Biochemist: This site on a HigB family toxin, from a type II toxin-antitoxin system of Duganella, mixes acidic and basic side chains with hydrophobic patches and exposed backbone. How does an antibody Fv satisfy them all?
The target sequence is MRLVSLKVLKDFCSRRPDASGSVRQWAQRIDSITPGNFSELRSFFGSVDHISPFTVFNLGGNKFRLIATVHYASGAVFIRWMLTHAEYDKWTRRYLQGKIKK
The starting Fv is VH: QVQLQQSGAELARPGASVKLSCKASGYTFTGYYLQWLKQRPGQGLEWIGAINPRNGNAKFTQKFKDKATLTADKSSTTAYMQLSSLASEDSAVYYCARRHSDFATLDYWGQGTTLTVSS VL: QAVVTQESALTTSPGETVTLTCRSSTGFEDITTNVNWVQEKPDHLFTGLIGGSNNRIPGVPARFSGSLIGDKAALIITGAQTEDEAIYFCALTRNRPFVFGGGTKLTVL

Folding the sequences together gives this model.
């Protein structure tokens, strides 16, 4: 699938260099696969969640969360956020409050 | 067992077209990009392009975008590359290869198809 | 466009450690850039060895390892064997296209 908004990942890895390896692995896997739906996408990843309209990937074990919108018809992944575990807890609270712009 | 079986050797004249095939088995054909490569005698490998077998979308290097056309038939799990306006520099061995999902390298290769363009 | 450079030829002996190098004109700093190693044996027999710069593909002998340090990628063969005589290609991926080096011919005498 095609990756969009790589700047989000580059900025995160600048402040968290320990994420670089897992981000590289994730990016190369996405670049290599052609899933047609969420069920097929899940078959390529051990842990991935759908929180409408977002898809949430676990990176570096449970250290990091990558949040994207996945467009299966066009084969594109729009990277929205790259977060630590603590940042994701805050993001989840904001999401439940309706404060996350979709 | 993943296998990529390519069509047999081709002999063509300048200006003709040829269609090469790559039959995939042992994996979900529509789940992975299929890559095409060129190797001329005494030269390294060139990446031609890749196809998404699910939707037929293809990407090429600038050098090959007007030379090559990639298609895929999901029902036969077969990919095709058509080369047009053949010239002597198109004489080469052509490979199809799968990109590994976990390692992003070309893990499985076809046996190659030799194309000879001569008058 | 990236230019990928490898040694044209190296000679080693059985049991020796040999290092094949790969350099990129654009470096390896981009998080989408990965180094891959592919082996070509006689009769156009191609196999993948290393992906993601240092990850050995399952089934590849343990004597093969990859590293990425600064502006150099390396394929290391620890205890070379006669069957390791082959051409080794370094390839970079940048989003999608593979950019290949010229290949290193390894002779094992």
């Amino acid at each position: 699938m095609r990756l969009v908004s790589l700047k989000v990942l580059k900025d995160f890895c600048s402040r968290r260099p320990d994420a670089s390896g897992s981000v590289r692995q994730w990016a190369q896997r996405i670049d290599s696969i052609t899933p047609g739906n969420f069920s097929e996408l899940r078959s390529f990843f051990g842990s991935v969640d759908h929180i409408s309209p977002f898809t949430v990937f676990n990176l570096g074990g449970n250290k990091f969360r990558l949040i994207a919108t996945v467009h299966y018809a066009s084969g594109a992944v729009f990277i929205r956020w790259m977060l630590t575990h603590a940042e994701y807890d805050k993001w989840t609270r904001r999401y439940l409050q309706g404060k996350i712009k979709k | 067992q993943v296998q990529l079986q390519q069509s047999g050797a081709e002999l063509a004249r300048p200006g003709a077209s040829v269609k090469l095939s790559c039959k995939a088995s042992g994996y979900t054909f529509t789940g992975y990009y299929l890559q095409w490569l060129k190797q001329r005698p005494g030269q390294g490998l060139e990446w031609i392009g890749a196809i998404n077998p699910r939707n037929g979308n293809a990407k090429f290097t600038q050098k090959f975008k007007d030379k090559a056309t990639l298609t895929a038939d999901k029902s036969s799990t077969t990919a095709y590359m058509q080369l047009s306006s053949l010239a002597s520099e198109d004489s080469a061995v052509y490979y199809c290869a799968r990109r590994h999902s976990d390692f992003a390298t070309l893990d499985y290769w076809g046996q190659g198809t030799t194309l000879t363009v001569s008058s | 466009q990236a230019v990928v450079t490898q040694e044209s030829a190296l000679t080693t002996s059985p049991g020796e450690t040999v290092t094949l190098t790969c350099r990129s004109s654009t470096g390896f700093e981009d998080i989408t850039t990965n180094v891959n190693w592919v082996q070509e044996k006689p009769d156009h027999l191609f196999t993948g060895l290393i992906g993601g710069s240092n990850n050995r593909i399952p089934g590849v002998p343990a004597r093969f390892s990859g590293s990425l340090i600064g502006d150099k990628a390396a394929l290391i063969i620890t205890g070379a064997q006669t069957e390791d005589e082959a051409i080794y290609f370094c390839a970079l991926t940048r989003n999608r296209p593979f950019v290949f080096g010229g290949g290193t011919k390894l002779t094992v005498l």

Structural biologist: It has to pair charges, cover nonpolar surface and supply hydrogen bonds in the same small space. Every structure and outcome here comes from prediction, with no affinity measured. Numbering runs sequentially along each chain, and the parent is always the best design so far.

Biochemist: What does I to R at position 31 of the light chain do, in CDR-L1?

Structural biologist: The variant is predicted to bind more weakly than the parent. The isoleucine rests against target L9 and K10, whereas the arginine version cannot be placed reliably. A positive charge probably sits poorly beside a leucine and a lysine.

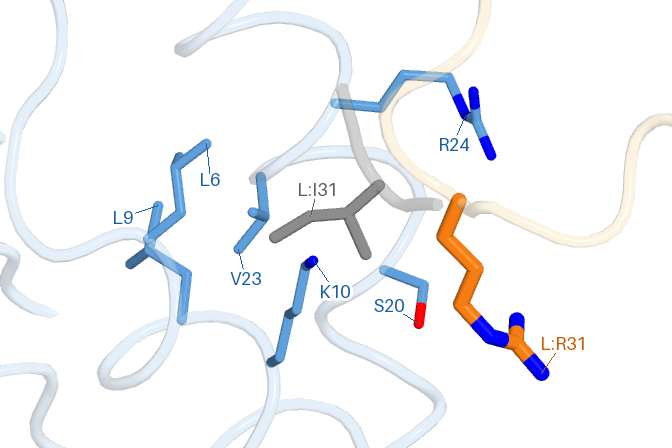
Light I to R at position 31 near target L9, K10 and R24, with the old side chain gray, the new one orange and target residues blue. In every panel, a dashed line is a polar contact in that particular model; some don't hold up in repeat predictions, and the text doesn't count them.

Biochemist: And F to L at heavy position 103, in CDR-H3?

Structural biologist: Predicted binding is essentially unchanged, so the parent stays. Both side chains only graze target Q28, which suggests that the ring adds little.

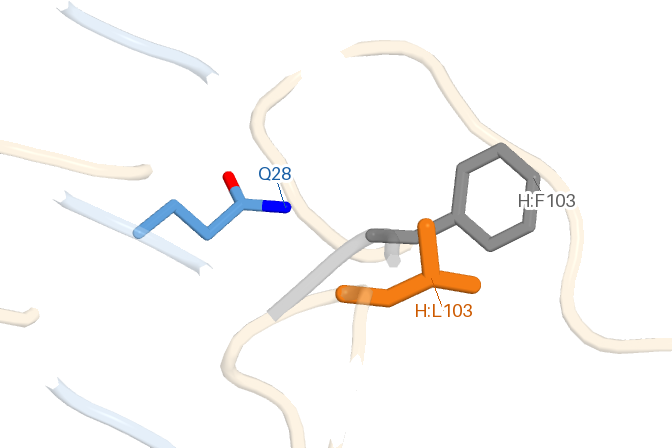
Heavy F to L at position 103, with target Q28.

Biochemist: What about D to E at light position 30?

Structural biologist: By the model, it is about as likely to bind, and the parent stands. The longer glutamate loses the salt bridge to target K10 but keeps the backbone hydrogen bond to R24. That salt bridge seems dispensable.

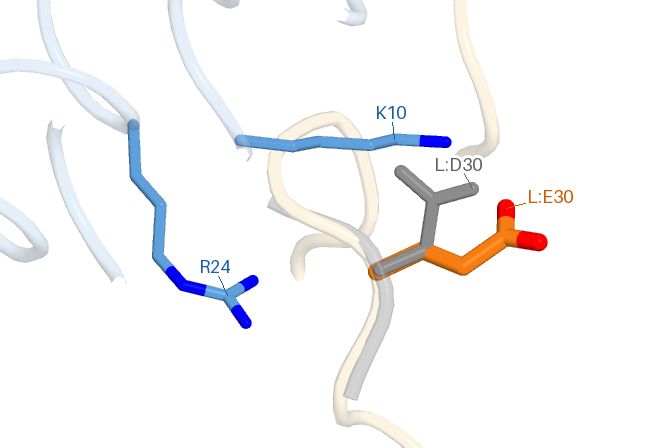
Light D to E at position 30, with target K10 and R24.

Biochemist: Suppose we combine Y to L at heavy position 33, D to L at light position 30 and T to L at light position 32.

Structural biologist: That variant is less likely to bind, by the model. In the parent, the tyrosine hydrogen-bonds to the backbone of target M1 and lies along D31, S32 and T34, the aspartate pairs with K10, and the threonine meets L6. The variant has no trustworthy pose, and no single leucine can be blamed.

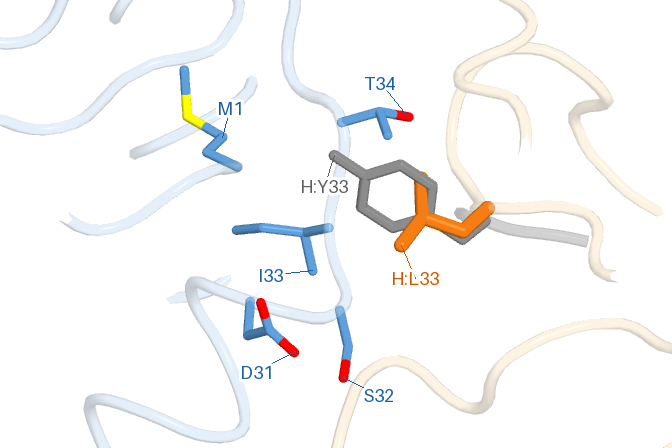
Heavy Y to L at position 33, with target M1 and D31 through T34.

Biochemist: How does F to G at heavy position 103 fare?

Structural biologist: It is predicted to bind more tightly and becomes the parent. Where the ring merely brushes target Q28, the glycine backbone hydrogen-bonds to it. Since leucine makes no difference here, the benefit may come from glycine's small size or backbone freedom.

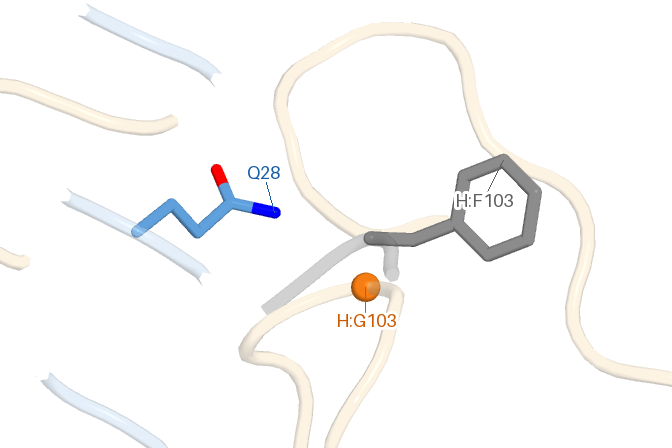
Heavy F to G at position 103, with target Q28.

Biochemist: Take N to L at heavy position 52, with D to Y at light position 30 and I to E at light position 31.

Structural biologist: The model makes this variant far less likely to bind. The parent's asparagine contacts target T34, its aspartate K10 and R24, and its isoleucine L9 and K10. The new pose is too uncertain to read. A charge at light 31 may again be unwelcome, but the mutations cannot be separated.

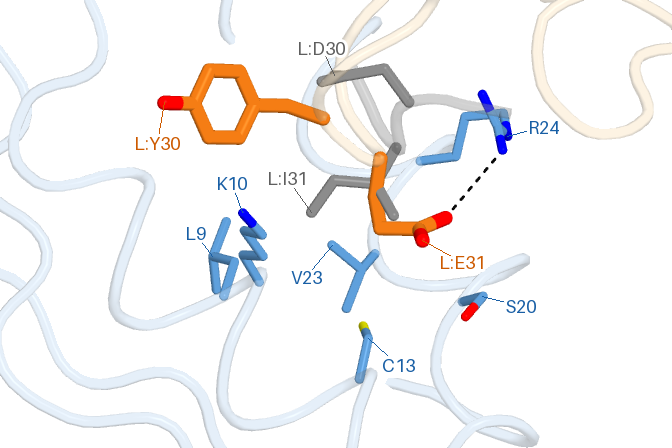
Light I to E at position 31 and D to Y at position 30, with target L9, K10, V23 and R24.

Biochemist: In the heavy chain, what of G to S at position 31, Y to I at position 33 and S to F at position 101 together?

Structural biologist: This combination is predicted to bind more tightly and is carried forward. The new serine keeps glycine's backbone bonds to target T34, adds a hydrogen bond to E40 and touches F44. The isoleucine gives up tyrosine's contacts with target M1 and I33 but bonds backbone to backbone with S32. At heavy 101, serine reaches only target F44, while phenylalanine nestles among R29, I33, F44 and F45, a largely hydrophobic patch. Heavy G103 loses its bond to Q28. This variant alone cannot apportion the credit.

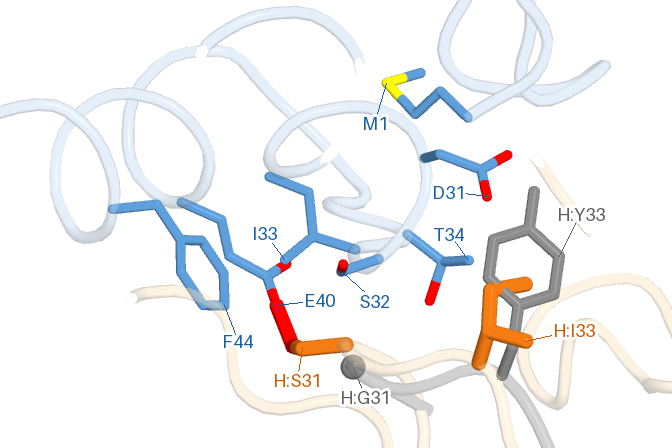
Heavy Y to I at position 33 and G to S at position 31, with target S32, T34, E40 and F44.

Biochemist: What happens with R to G at light position 96, in CDR-L3?

Structural biologist: The variant is more likely to bind, by the model, and takes over as parent. A salt bridge to target D31 gives way to a backbone hydrogen bond, and heavy A104 gains a backbone bond to target Q28. Heavy R99 already pairs with D31, so another arginine may crowd the site.

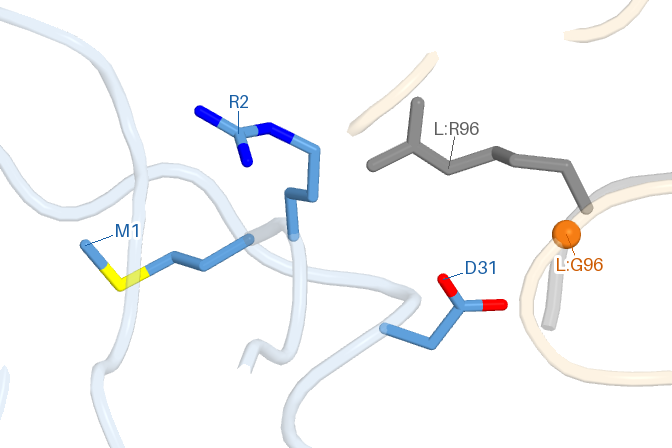
Light R to G at position 96, with target M1, R2 and D31.

Biochemist: And D to I at heavy position 102?

Structural biologist: It is predicted to bind much more weakly. Aspartate forms a salt bridge with target R29, which isoleucine hardly reaches. Heavy S31 also loses target E40 and F44, and heavy Y32 loses I33. The charge pair may help seat the neighboring loop too.

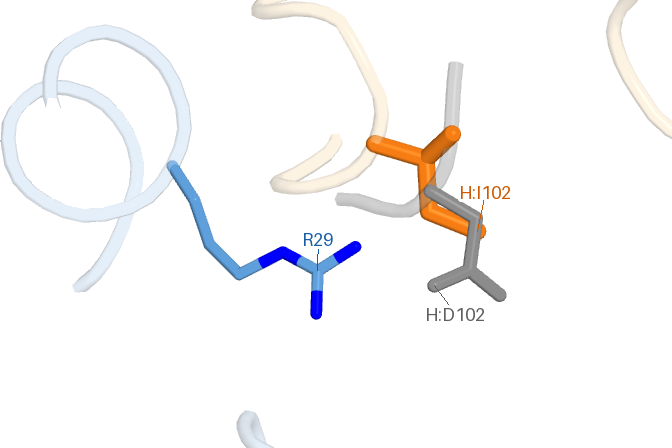
Heavy D to I at position 102, with target R29.

Biochemist: What comes of T to R at light position 93?

Structural biologist: Weaker binding is predicted. Threonine only skims target Q28 and D31, while arginine forms a salt bridge with D31 and hydrogen bonds to S32 and the Q28 backbone. Those gains do not explain the result, though crowding positive charge near heavy R99 might.

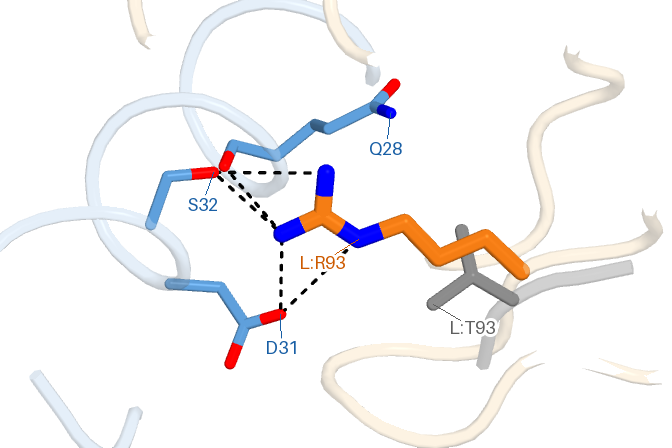
Light T to R at position 93, with target Q28, D31 and S32.

Biochemist: How about R to T at heavy position 99?

Structural biologist: That one is far less likely to bind, by the model. Threonine still touches target S32 but loses the salt bridge to D31 and the bond to the Q28 backbone. Heavy Y32, F101 and A104 shed contacts as well. Arginine's reach and charge appear to anchor CDR-H3.

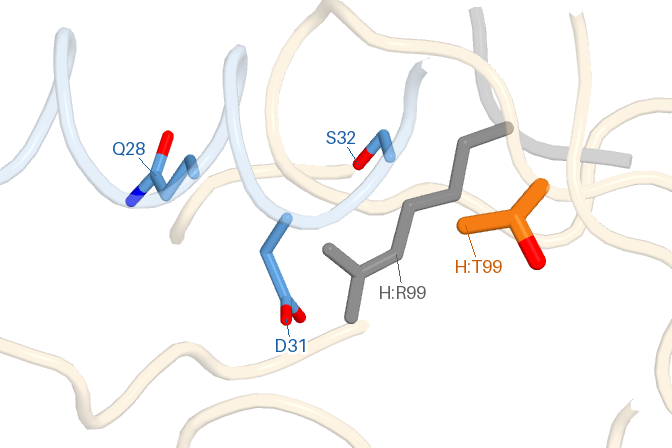
Heavy R to T at position 99, with target Q28, D31 and S32.

Biochemist: And F to L at heavy position 101?

Structural biologist: The prediction is for much weaker binding. Leucine keeps target I33 and F44 but misses R29 and F45, and heavy S31 and Y32 lose touch with F44. Hydrophobicity alone seems insufficient without the ring's breadth.

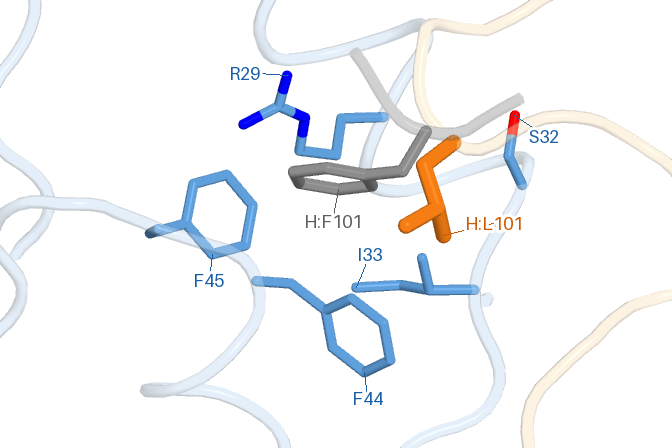
Heavy F to L at position 101, with target R29, I33, F44 and F45.

Biochemist: What does T to S at light position 33 do?

Structural biologist: By the model, the variant is less likely to bind. Either residue makes a backbone hydrogen bond to target R24. Elsewhere, heavy H100 and G103 gain backbone bonds, while heavy A104 loses its own and heavy Y32 leaves target I33. These exchanges offer no clear explanation.

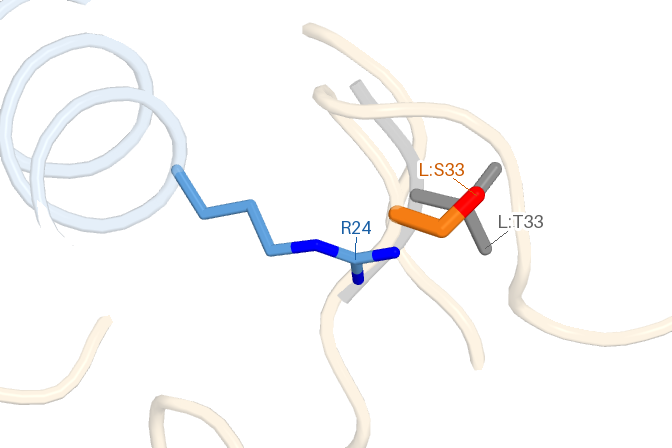
Light T to S at position 33, with target R24.

Biochemist: What about F to T at heavy position 101?

Structural biologist: It is predicted to bind far more weakly. Like leucine, threonine retains target I33 and F44 without reaching R29 or F45, and the neighboring CDR-H1 contacts with F44 disappear. Both results point to a need for a large ring.

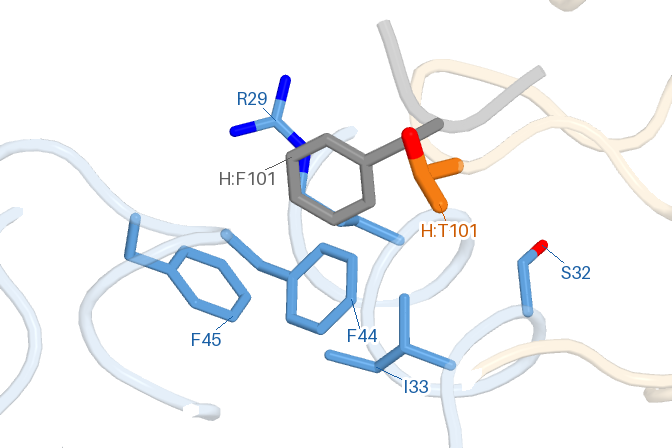
Heavy F to T at position 101, with target R29, I33, F44 and F45.

Biochemist: Consider I to Y at heavy position 33, N to E at heavy position 57 and T to R at light position 93.

Structural biologist: Together they leave the design much less likely to bind, by the model. Tyrosine touches target I33 but forfeits the backbone bond to S32. Heavy 57 stays peripheral, brushing target R2 instead of S74. The arginine pairs with target D31, while light G96 loses its bond there and heavy A104 loses Q28. That arginine is unfavorable alone, but each mutation's share here is unknown.

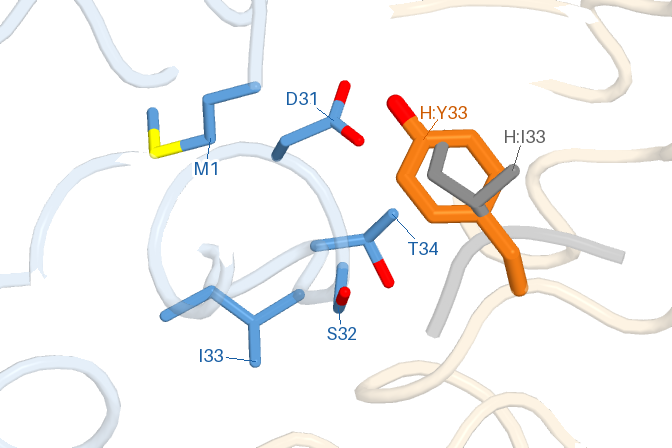
Heavy I to Y at position 33, with target S32, I33 and T34.

Biochemist: Which design comes out best overall?

Structural biologist: The one with heavy S31, I33, F101 and G103 plus light G96. It is predicted to bind much more tightly than the start, with moderate confidence in the modelled interface.
Its sequence is VH: QVQLQQSGAELARPGASVKLSCKASGYTFTSYILQWLKQRPGQGLEWIGAINPRNGNAKFTQKFKDKATLTADKSSTTAYMQLSSLASEDSAVYYCARRHFDGATLDYWGQGTTLTVSS VL: QAVVTQESALTTSPGETVTLTCRSSTGFEDITTNVNWVQEKPDHLFTGLIGGSNNRIPGVPARFSGSLIGDKAALIITGAQTEDEAIYFCALTRNGPFVFGGGTKLTVL

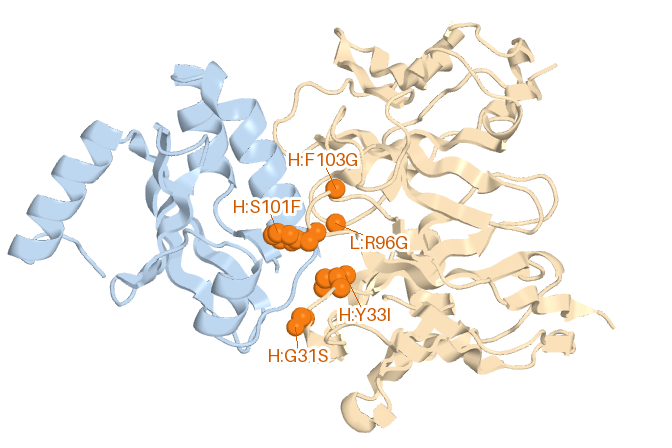
The final complex, with the target pale blue, the binder pale orange and side chains that differ from the start as orange spheres.

Biochemist: So what does this target want from a binder?

Structural biologist: The predictions favor a CDR-H3 with an aromatic ring at heavy 101 for target I33, F44 and F45, flanked by arginine at heavy 99 for target D31 and aspartate at heavy 102 for R29. Heavy S31 and I33, favored only as part of a combination, bond to the backbone at target T34 and S32, and heavy R54 pairs with E40, though it is never varied. Glycine suits heavy 103 and light 96. Along the target's helices, the model prefers hydrophobic isoleucine at light 31 and threonine at light 33, while light 30 accepts either acid. It disfavors shrinking heavy 101, neutralizing heavy 99 or 102, putting arginine at light 31, and crowding target D31 with arginines from light 93 or 96.